Mutating a nanobody against a HicB-like antitoxin

The target is a HicB-like antitoxin domain-containing protein: MAKYTIILEPNDPQEGYTIRVPALPGCVTYGRTKKEALARAKEAIEGFIEGLEKAGEPVPEEITPVEMDTVTV

The starting nanobody, numbered sequentially: QVQLVESGGGLVQAGASLRLSCAASGSISDVDIITQGWYRQAPGKQRELVAAIDSFNDIPNYADSVKGRFTISRDRAKNMVYLQMNSLKPEDTAVYYCNFFLYSRGKFSLSWGQGTQVTVSS

The predicted pose of the binder on its target:
């Protein structure tokens, strides 16, 4: 079962979230709420993968999980 | 339904520049363009991402091998995407494909062009 890390970025000052998928650098989508954005991300990833497969292209996979951290300065 | 046509390829010497263009035609009125990008495929190799730009934030993303040399840009009004390729090297020789990631009628899809050949001789 393949998993892909997504990044949700709030569209401040606008409403909603933009979603990027680091392993699929063209796969982007938008949702008004976090829940909607997560659902849209699944659809976008599936459509992007199907598009790569139809073109005969390899589908990138996440081998090593992406990590997030913070640093106080 | 969306058809993409690349142009601007050719044979050049190492160190030269080329500008690739990609135009969308067909029925685009009910289609949201999410990202526009360029991929390339050298003989005997897999197709690889060169550059992409999203329509929400206009943030470009580049392959490490082309950073500082290639620039992606677009014309939102004409639904065109461009790739300015400077300081070309023989290893940039490939067929270059544009693609659009689209959303239409509840469905995401990728649309690809037919490709344009870029050949860089030493």
């Amino acid at each position: 079962m393949a998993k892909y890390t997504i990044i949700l970025e709030p569209n401040d000052p606008q409403e909603g979230y933009t979603i990027r998928v680091p392993a699929l650098p063209g796969c982007v989508t938008y949702g008004r709420t976090k829940k909607e954005a997560l659902a849209r991300a699944k659809e976008a990833i599936e459509g992007f993968i199907e598009g790569l497969e139809k073109a005969g292209e390899p589908v990138p996979e996440e081998i090593t999980p992406v990590e997030m951290d913070t640093v106080t300065v | 339904q969306v058809q993409l046509v690349e142009s601007g390829g050719g044979l050049v010497q190492a160190g030269a520049s080329l500008r690739l263009s990609c135009a969308a035609s067909g029925s685009i009125s009910d289609v949201d363009i999410i990202t526009q990008g360029w991929y390339r495929q050298a003989p005997g190799k897999q197709r690889e991402l060169v550059a992409a730009i999203d329509s929400f934030n206009d943030i470009p993303n580049y392959a490490d091998s082309v950073k500082g040399r290639f620039t992606i840009s677009r014309d939102r009004a004409k639904n065109m995407v461009y790739l300015q390729m400077n300081s070309l090297k023989p290893e940039d020789t490939a067929v270059y494909y544009c693609n659009f990631f689209l959303y239409s009628r509840g469905k995401f899809s990728l649309s690809w062009g037919q490709g344009t050949q870029v050949t860089v001789s030493s």

All structures and binding effects here are computed predictions that experiments would have to confirm.

Q: The first mutant changes binder isoleucine 34 to leucine, phenylalanine 101 to threonine and tyrosine 103 to phenylalanine. On the target, Ile34 touches Val28, Phe101 touches Cys27, Ala44 and Phe48, and Tyr103 touches Arg40. What happens?

A: Computed binding falls sharply, and no reliable pose emerges. Small, polar threonine may fill the hydrophobic site poorly, though no mutation is isolated. The start remains the running best.

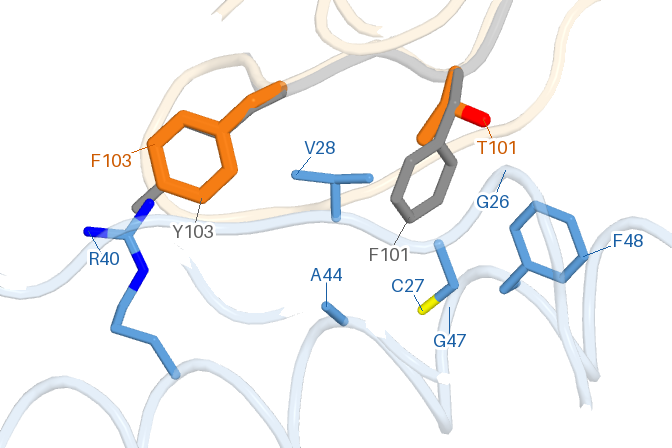
Phenylalanine 101 to threonine and tyrosine 103 to phenylalanine, overlaid on the earlier pose near target Cys27, Arg40 and Phe48, with old side chains gray, new ones orange and target residues blue. These views use one predicted model apiece and draw its polar contacts as dashes; a bond that most other predictions lack is treated as absent in the text.

Q: What about aspartate 54 to serine, phenylalanine 101 to valine, tyrosine 103 to valine and leucine 110 to lysine? Asp54 grazes target Val28, Phe101 and Tyr103 sit as before, and Leu110 rests on target Phe48, Gly51 and Leu52.

A: The predicted loss is large, again without a trustworthy pose. Removing two rings and putting a charge against a nonpolar helix face could each contribute.

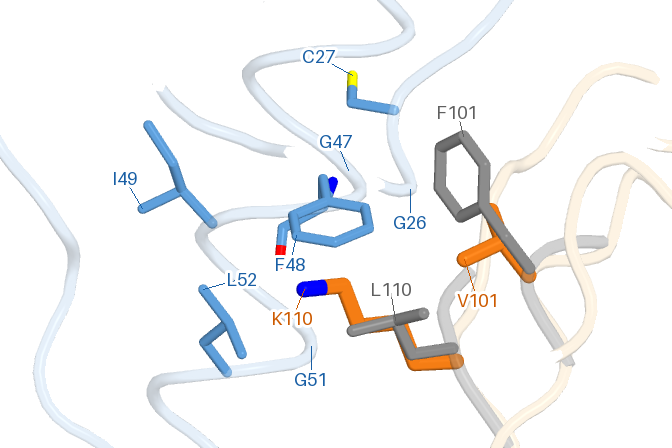
Phenylalanine 101 to valine and leucine 110 to lysine, overlaid on the earlier pose near target Cys27, Phe48 and Leu52.

Q: In the CDR2 loop, Asp54 hardly reaches target Val28. What does aspartate 54 to glutamate do alone?

A: It gives a predicted gain and becomes the running best. Glu54 packs against target Val28 and Arg20 and forms a salt bridge with the arginine. The extra methylene probably brings the charge within reach.

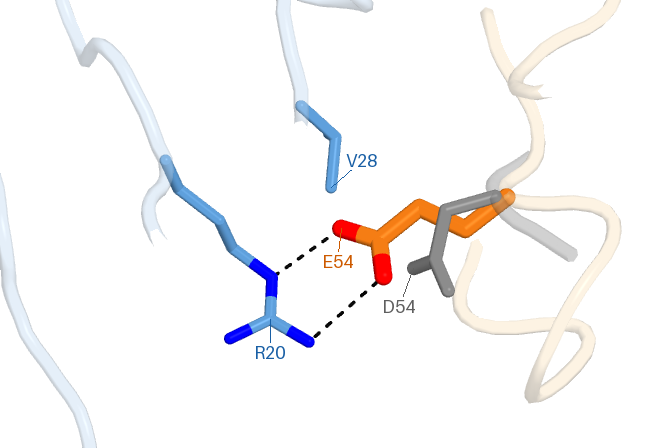
Aspartate 54 to glutamate, with target Arg20 and Val28.

Q: With that salt bridge and packing in place, how does glutamate 54 to tryptophan fare?

A: Computed binding goes down, so glutamate stays. Trp54 touches target Thr18, Arg20 and Val28, but the broader contact apparently cannot replace the charge pair.

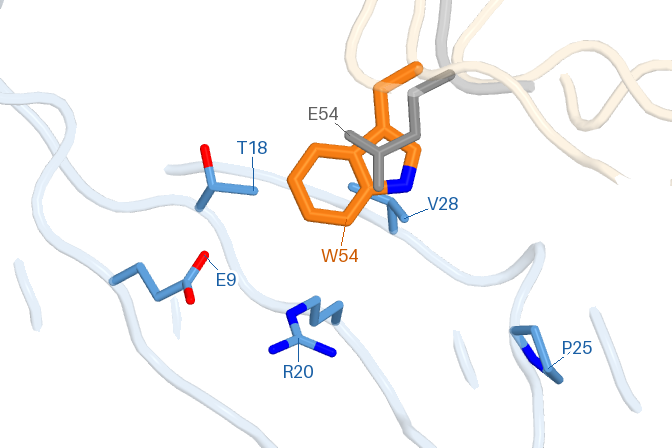
Glutamate 54 to tryptophan, with target Thr18, Arg20 and Val28.

Q: Ile34 in CDR1 touches target Val28, and Phe108 in CDR3 lies on target Thr29, Glu43 and Ala44. What follows from isoleucine 34 to leucine with phenylalanine 108 to tyrosine?

A: Computed binding goes up, and both mutations are kept. Tyr108 retains the ring's packing and adds hydrogen bonds to target Thr29 and Arg40. Leu34 meets target Tyr30, and binder Phe56 reaches target Asn11. The added hydroxyl plausibly suits this partly polar site, but leucine may share the credit.

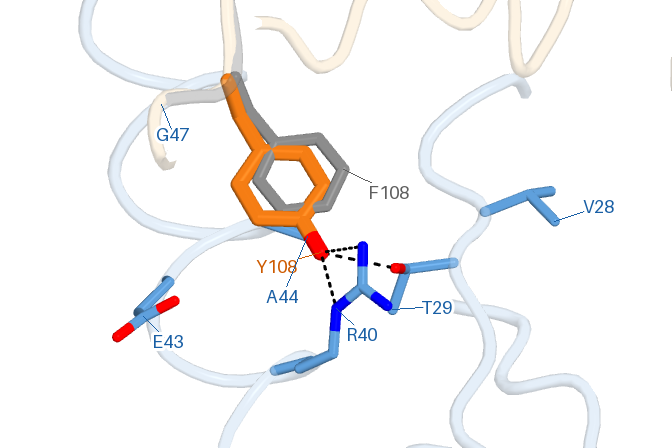
Phenylalanine 108 to tyrosine, with target Thr29, Arg40, Glu43 and Ala44.

Q: Tyr108 now bonds to target Thr29 and Arg40, while Leu110 covers target Phe48, Gly51 and Leu52. How do tyrosine 108 to histidine and leucine 110 to tyrosine compare?

A: They bring a large predicted loss and are dropped. His108 hydrogen-bonds to target Thr29, Glu43 and the Ala44 backbone, while Tyr110 loses target Leu52. Tyrosine may fit this helix face badly, though the contacts hardly explain so steep a fall.

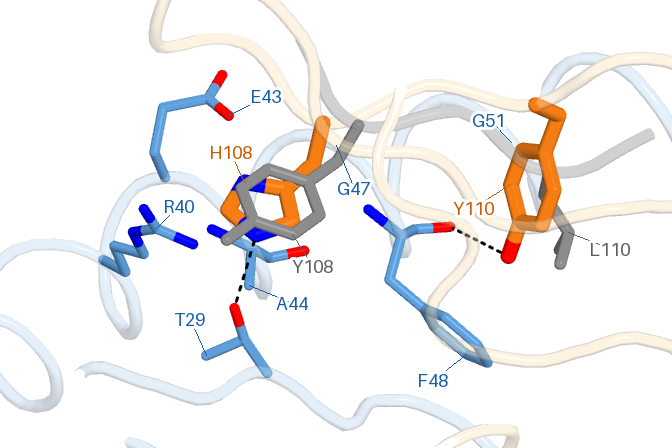
Tyrosine 108 to histidine and leucine 110 to tyrosine, with target Thr29, Glu43, Phe48 and Gly51.

Q: Consider serine 29 to aspartate, threonine 35 to serine and asparagine 57 to lysine. Binder Ser29 has no lasting contact, Thr35 bonds to the target's Gly26 backbone and touches its Val28, and Asn57 brushes target Arg20. Which way does the prediction move?

A: Computed binding rises, and all three enter the running best. Lys57 forms a salt bridge with target Glu9, a likely benefit despite the like charge of target Arg20 nearby. Ser35 keeps the backbone bond but leaves Val28, and Asp29 makes no stable contact. Binder Phe56 trades target Asn11 for Thr18 and Val28.

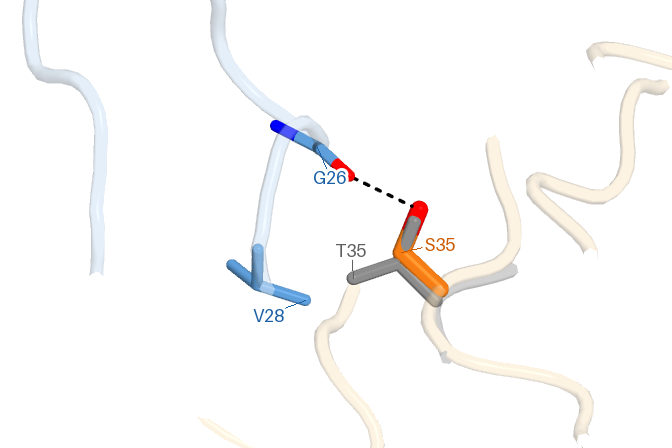
Threonine 35 to serine, with target Gly26 and Val28.

Q: Asp32 skims target Tyr30, Leu34 touches target Val28, and Lys57 pairs with target Glu9. What comes of aspartate 32 to glutamate, leucine 34 to methionine and lysine 57 to asparagine?

A: The result is a predicted loss. Met34 adds target Thr29, but Glu32 finds no partner, the salt bridge disappears, and binder Phe56 slips off target Thr18, Val28 and Thr29. This fits a useful positive charge at 57 without proving it.

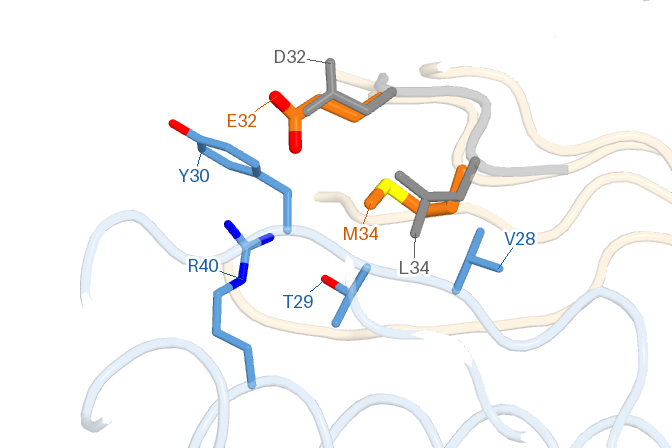
Leucine 34 to methionine and aspartate 32 to glutamate, with target Val28, Thr29 and Tyr30.

Q: Ser35 bonds to the target's Gly26 backbone, and Tyr108 to its Thr29 and Arg40. What is the effect of serine 35 to glycine with tyrosine 108 to isoleucine?

A: Computed binding drops steeply, leaving no dependable pose. Neither new residue has a side chain that can hydrogen-bond, and the ring at 108 is gone; either mutation could be responsible.

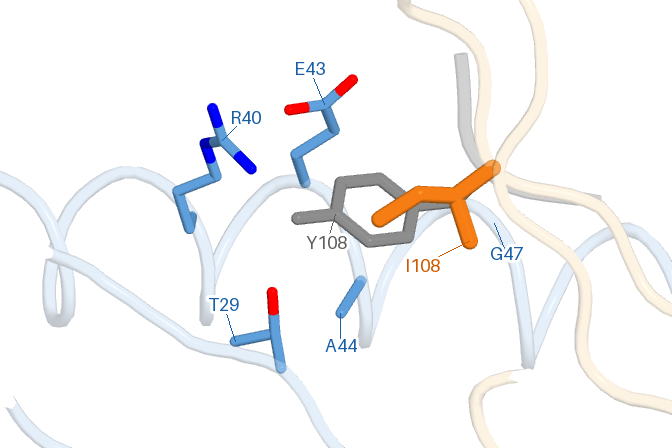
Tyrosine 108 to isoleucine, with target Thr29, Arg40, Glu43 and Ala44.

Q: Take lysine 57 to arginine, proline 60 to threonine, arginine 105 to glycine and leucine 110 to isoleucine. Lys57 pairs with target Glu9, Leu110 covers target Phe48, Gly51 and Leu52, and Pro60 and Arg105 have no regular partners. How does this mutant do?

A: It yields a predicted gain, and all four carry forward. Arg57 keeps the salt bridge and hydrogen-bonds to target Asn11, Thr18 and the Pro10 backbone. Ile110 preserves leucine's contacts, while Thr60 and Gly105 stay off the target. Binder Ile59 and Trp112 pick up target Arg20 and Leu52, respectively. Arginine's several hydrogen-bond donors are the likeliest explanation, though it is not tested alone.

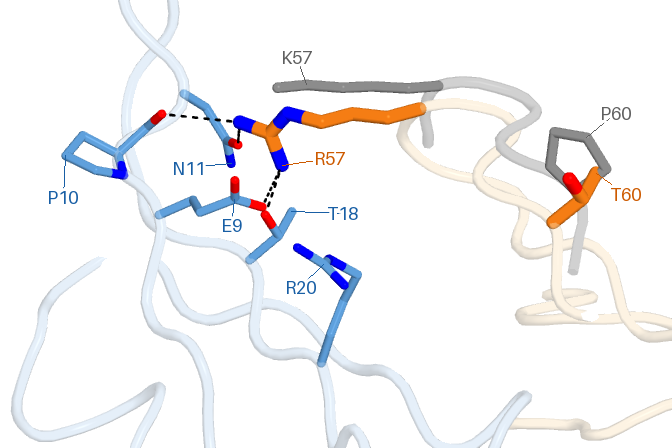
Lysine 57 to arginine and proline 60 to threonine, with target Glu9, Pro10, Asn11 and Thr18.

Q: Tyr108 still bonds to target Thr29 and Arg40. What does tyrosine 108 to histidine do by itself?

A: Computed binding is about unchanged, and tyrosine stays. His108 bonds to target Thr29 and Glu43 and packs on target Ala44, so another polar ring seems to serve. This points toward Tyr110 in the earlier paired loss, although the background differs.

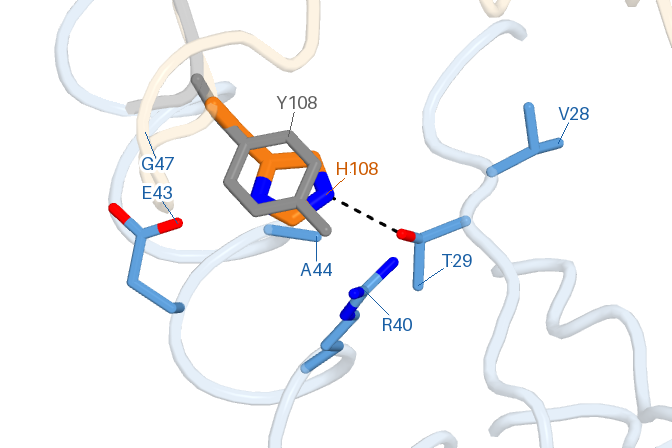
Tyrosine 108 to histidine, with target Thr29, Arg40, Glu43 and Ala44.

Q: Ser35 bonds to target Gly26, Phe56 spans target Thr18, Val28, Thr29 and Tyr30, and Phe101 meets target Cys27, Ala44 and Phe48. What about serine 35 to methionine, phenylalanine 56 to asparagine and phenylalanine 101 to tyrosine?

A: A large predicted loss follows. Met35 lacks the hydrogen bond, and Asn56 only grazes the strands the ring covered. Tyr101 bonds to the target backbone at Ala44 and Phe48, which apparently cannot compensate and may itself disturb the fit.

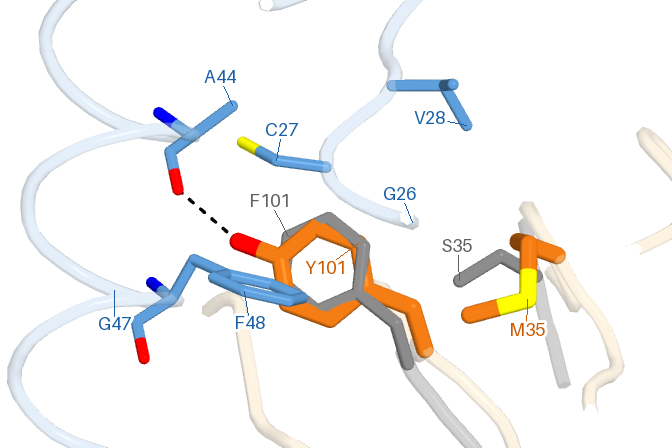
Phenylalanine 101 to tyrosine and serine 35 to methionine, with target Gly26, Cys27, Ala44 and Phe48.

Q: Binder Ala52 sits against target Pro25. How does alanine 52 to arginine fare?

A: Computed binding declines, and alanine stays. Arg52 lies on target Gly26 and Phe48 instead, while binder Trp112 loses its bond to the target's Gly51 backbone and its packing on Leu52. The long, charged side chain probably shifts the neighboring interface.

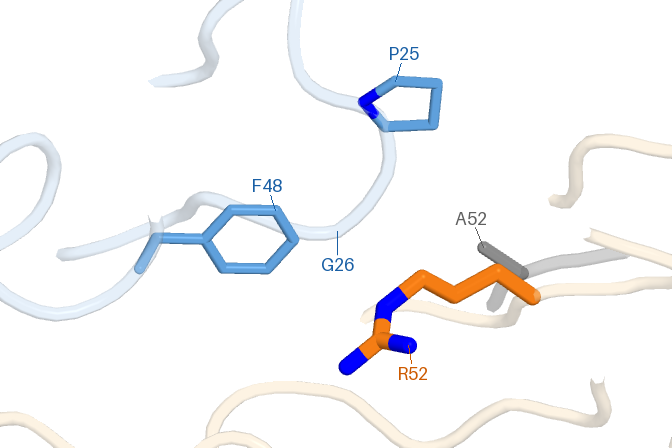
Alanine 52 to arginine, with target Pro25, Gly26 and Phe48.

Q: Leu34 now just brushes target Val28, Ser35 bonds to target Gly26, and Phe101 and Tyr108 flank target Ala44. What results from leucine 34 to phenylalanine, serine 35 to alanine, phenylalanine 101 to proline and tyrosine 108 to aspartate?

A: The predicted loss is large, with no credible pose to inspect. Two interface rings and the serine hydroxyl vanish together, and aspartate might be repelled by target Glu43.

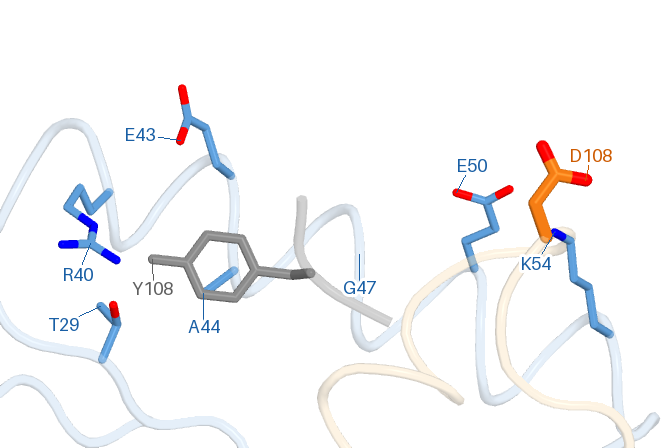
Tyrosine 108 to aspartate, overlaid on the earlier pose near target Thr29, Arg40 and Glu43.

Q: Phe56 covers target Thr18 and Val28 through Tyr30, and Phe101 touches target Cys27, Ala44 and Phe48. What happens with phenylalanine 56 to tyrosine and phenylalanine 101 to tryptophan?

A: Computed binding goes far down. Tyr56 leaves its patch for target Asn11. Trp101 adds target Gly47 and a bond to the Val28 backbone, but binder Arg57 and Trp112 lose their bonds to target Thr18 and Gly51. The larger rings may push the partners out of register.

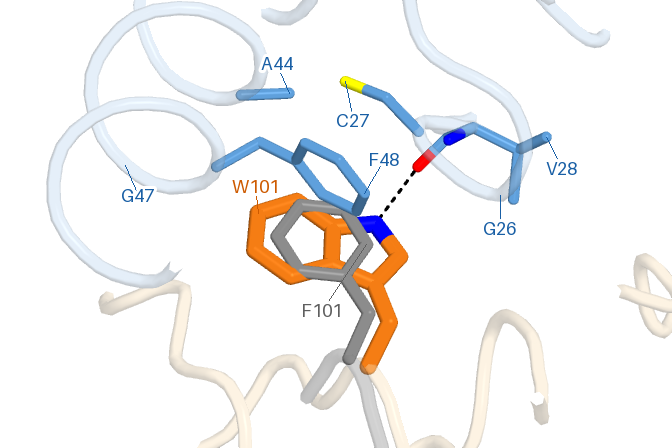
Phenylalanine 101 to tryptophan, with target Cys27, Val28, Ala44, Gly47 and Phe48.

Q: Ala52 touches target Pro25, Phe56 lies across the target's strands, and Arg57 binds target Glu9 and nearby residues. What do alanine 52 to proline, phenylalanine 56 to valine and arginine 57 to tyrosine do?

A: They give a predicted loss and are discarded. Pro52 keeps its contact, but Val56 has no persistent partner and Tyr57 bonds only to target Asn11. The missing ring at 56 and salt bridge at 57 are probable causes.

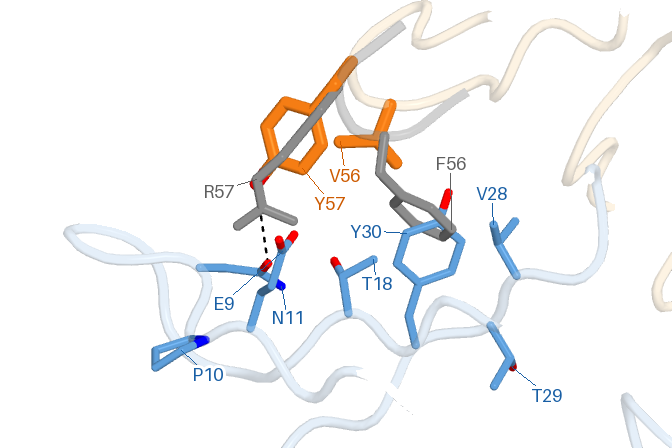
Arginine 57 to tyrosine and phenylalanine 56 to valine, with target Glu9, Asn11, Thr18 and Tyr30.

The overall best is the mutant that introduces Arg57, a large predicted gain over the start with a confidently modelled interface: QVQLVESGGGLVQAGASLRLSCAASGSIDDVDILSQGWYRQAPGKQRELVAAIESFRDITNYADSVKGRFTISRDRAKNMVYLQMNSLKPEDTAVYYCNFFLYSGGKYSISWGQGTQVTVSS

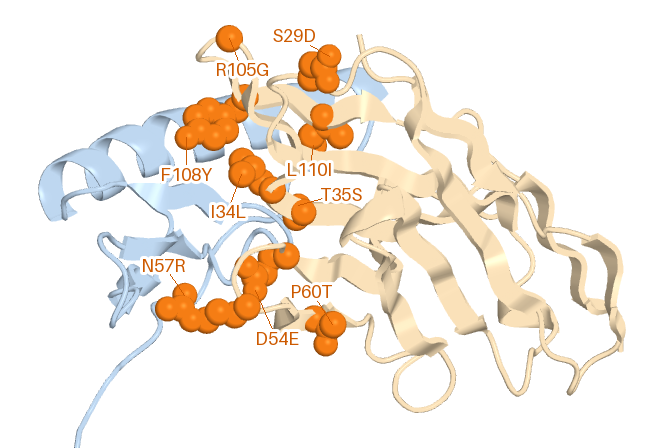
The final complex, with the target pale blue, the binder pale orange and side chains that differ from the start as orange spheres.

The predictions favor a hydrophobic core against the target's helix: binder Phe101 on Ala44 and Phe48, leucine or isoleucine at 110 on Phe48, Gly51 and Leu52, and framework Trp112 on Leu52 and Ala55. Every mutant replacing Phe101 shows a large predicted loss, though each carries other mutations. Binder position 108 suits a polar ring, tyrosine or histidine, that bonds to target Thr29.

Along the target's strands, the predictions favor binder Phe56 for packing and arginine at 57 to engage target Glu9 and its neighbors. Glutamate at 54 is preferred to aspartate or tryptophan, although its salt bridge to target Arg20 is absent from the final model. Beside target Pro25 and Gly26, they favor a small residue at binder 52 and serine or threonine at 35 to bond to the backbone. They argue against resizing the rings at 56 and 101, putting lysine or tyrosine at 110, or crowding position 52, even when new contacts appear.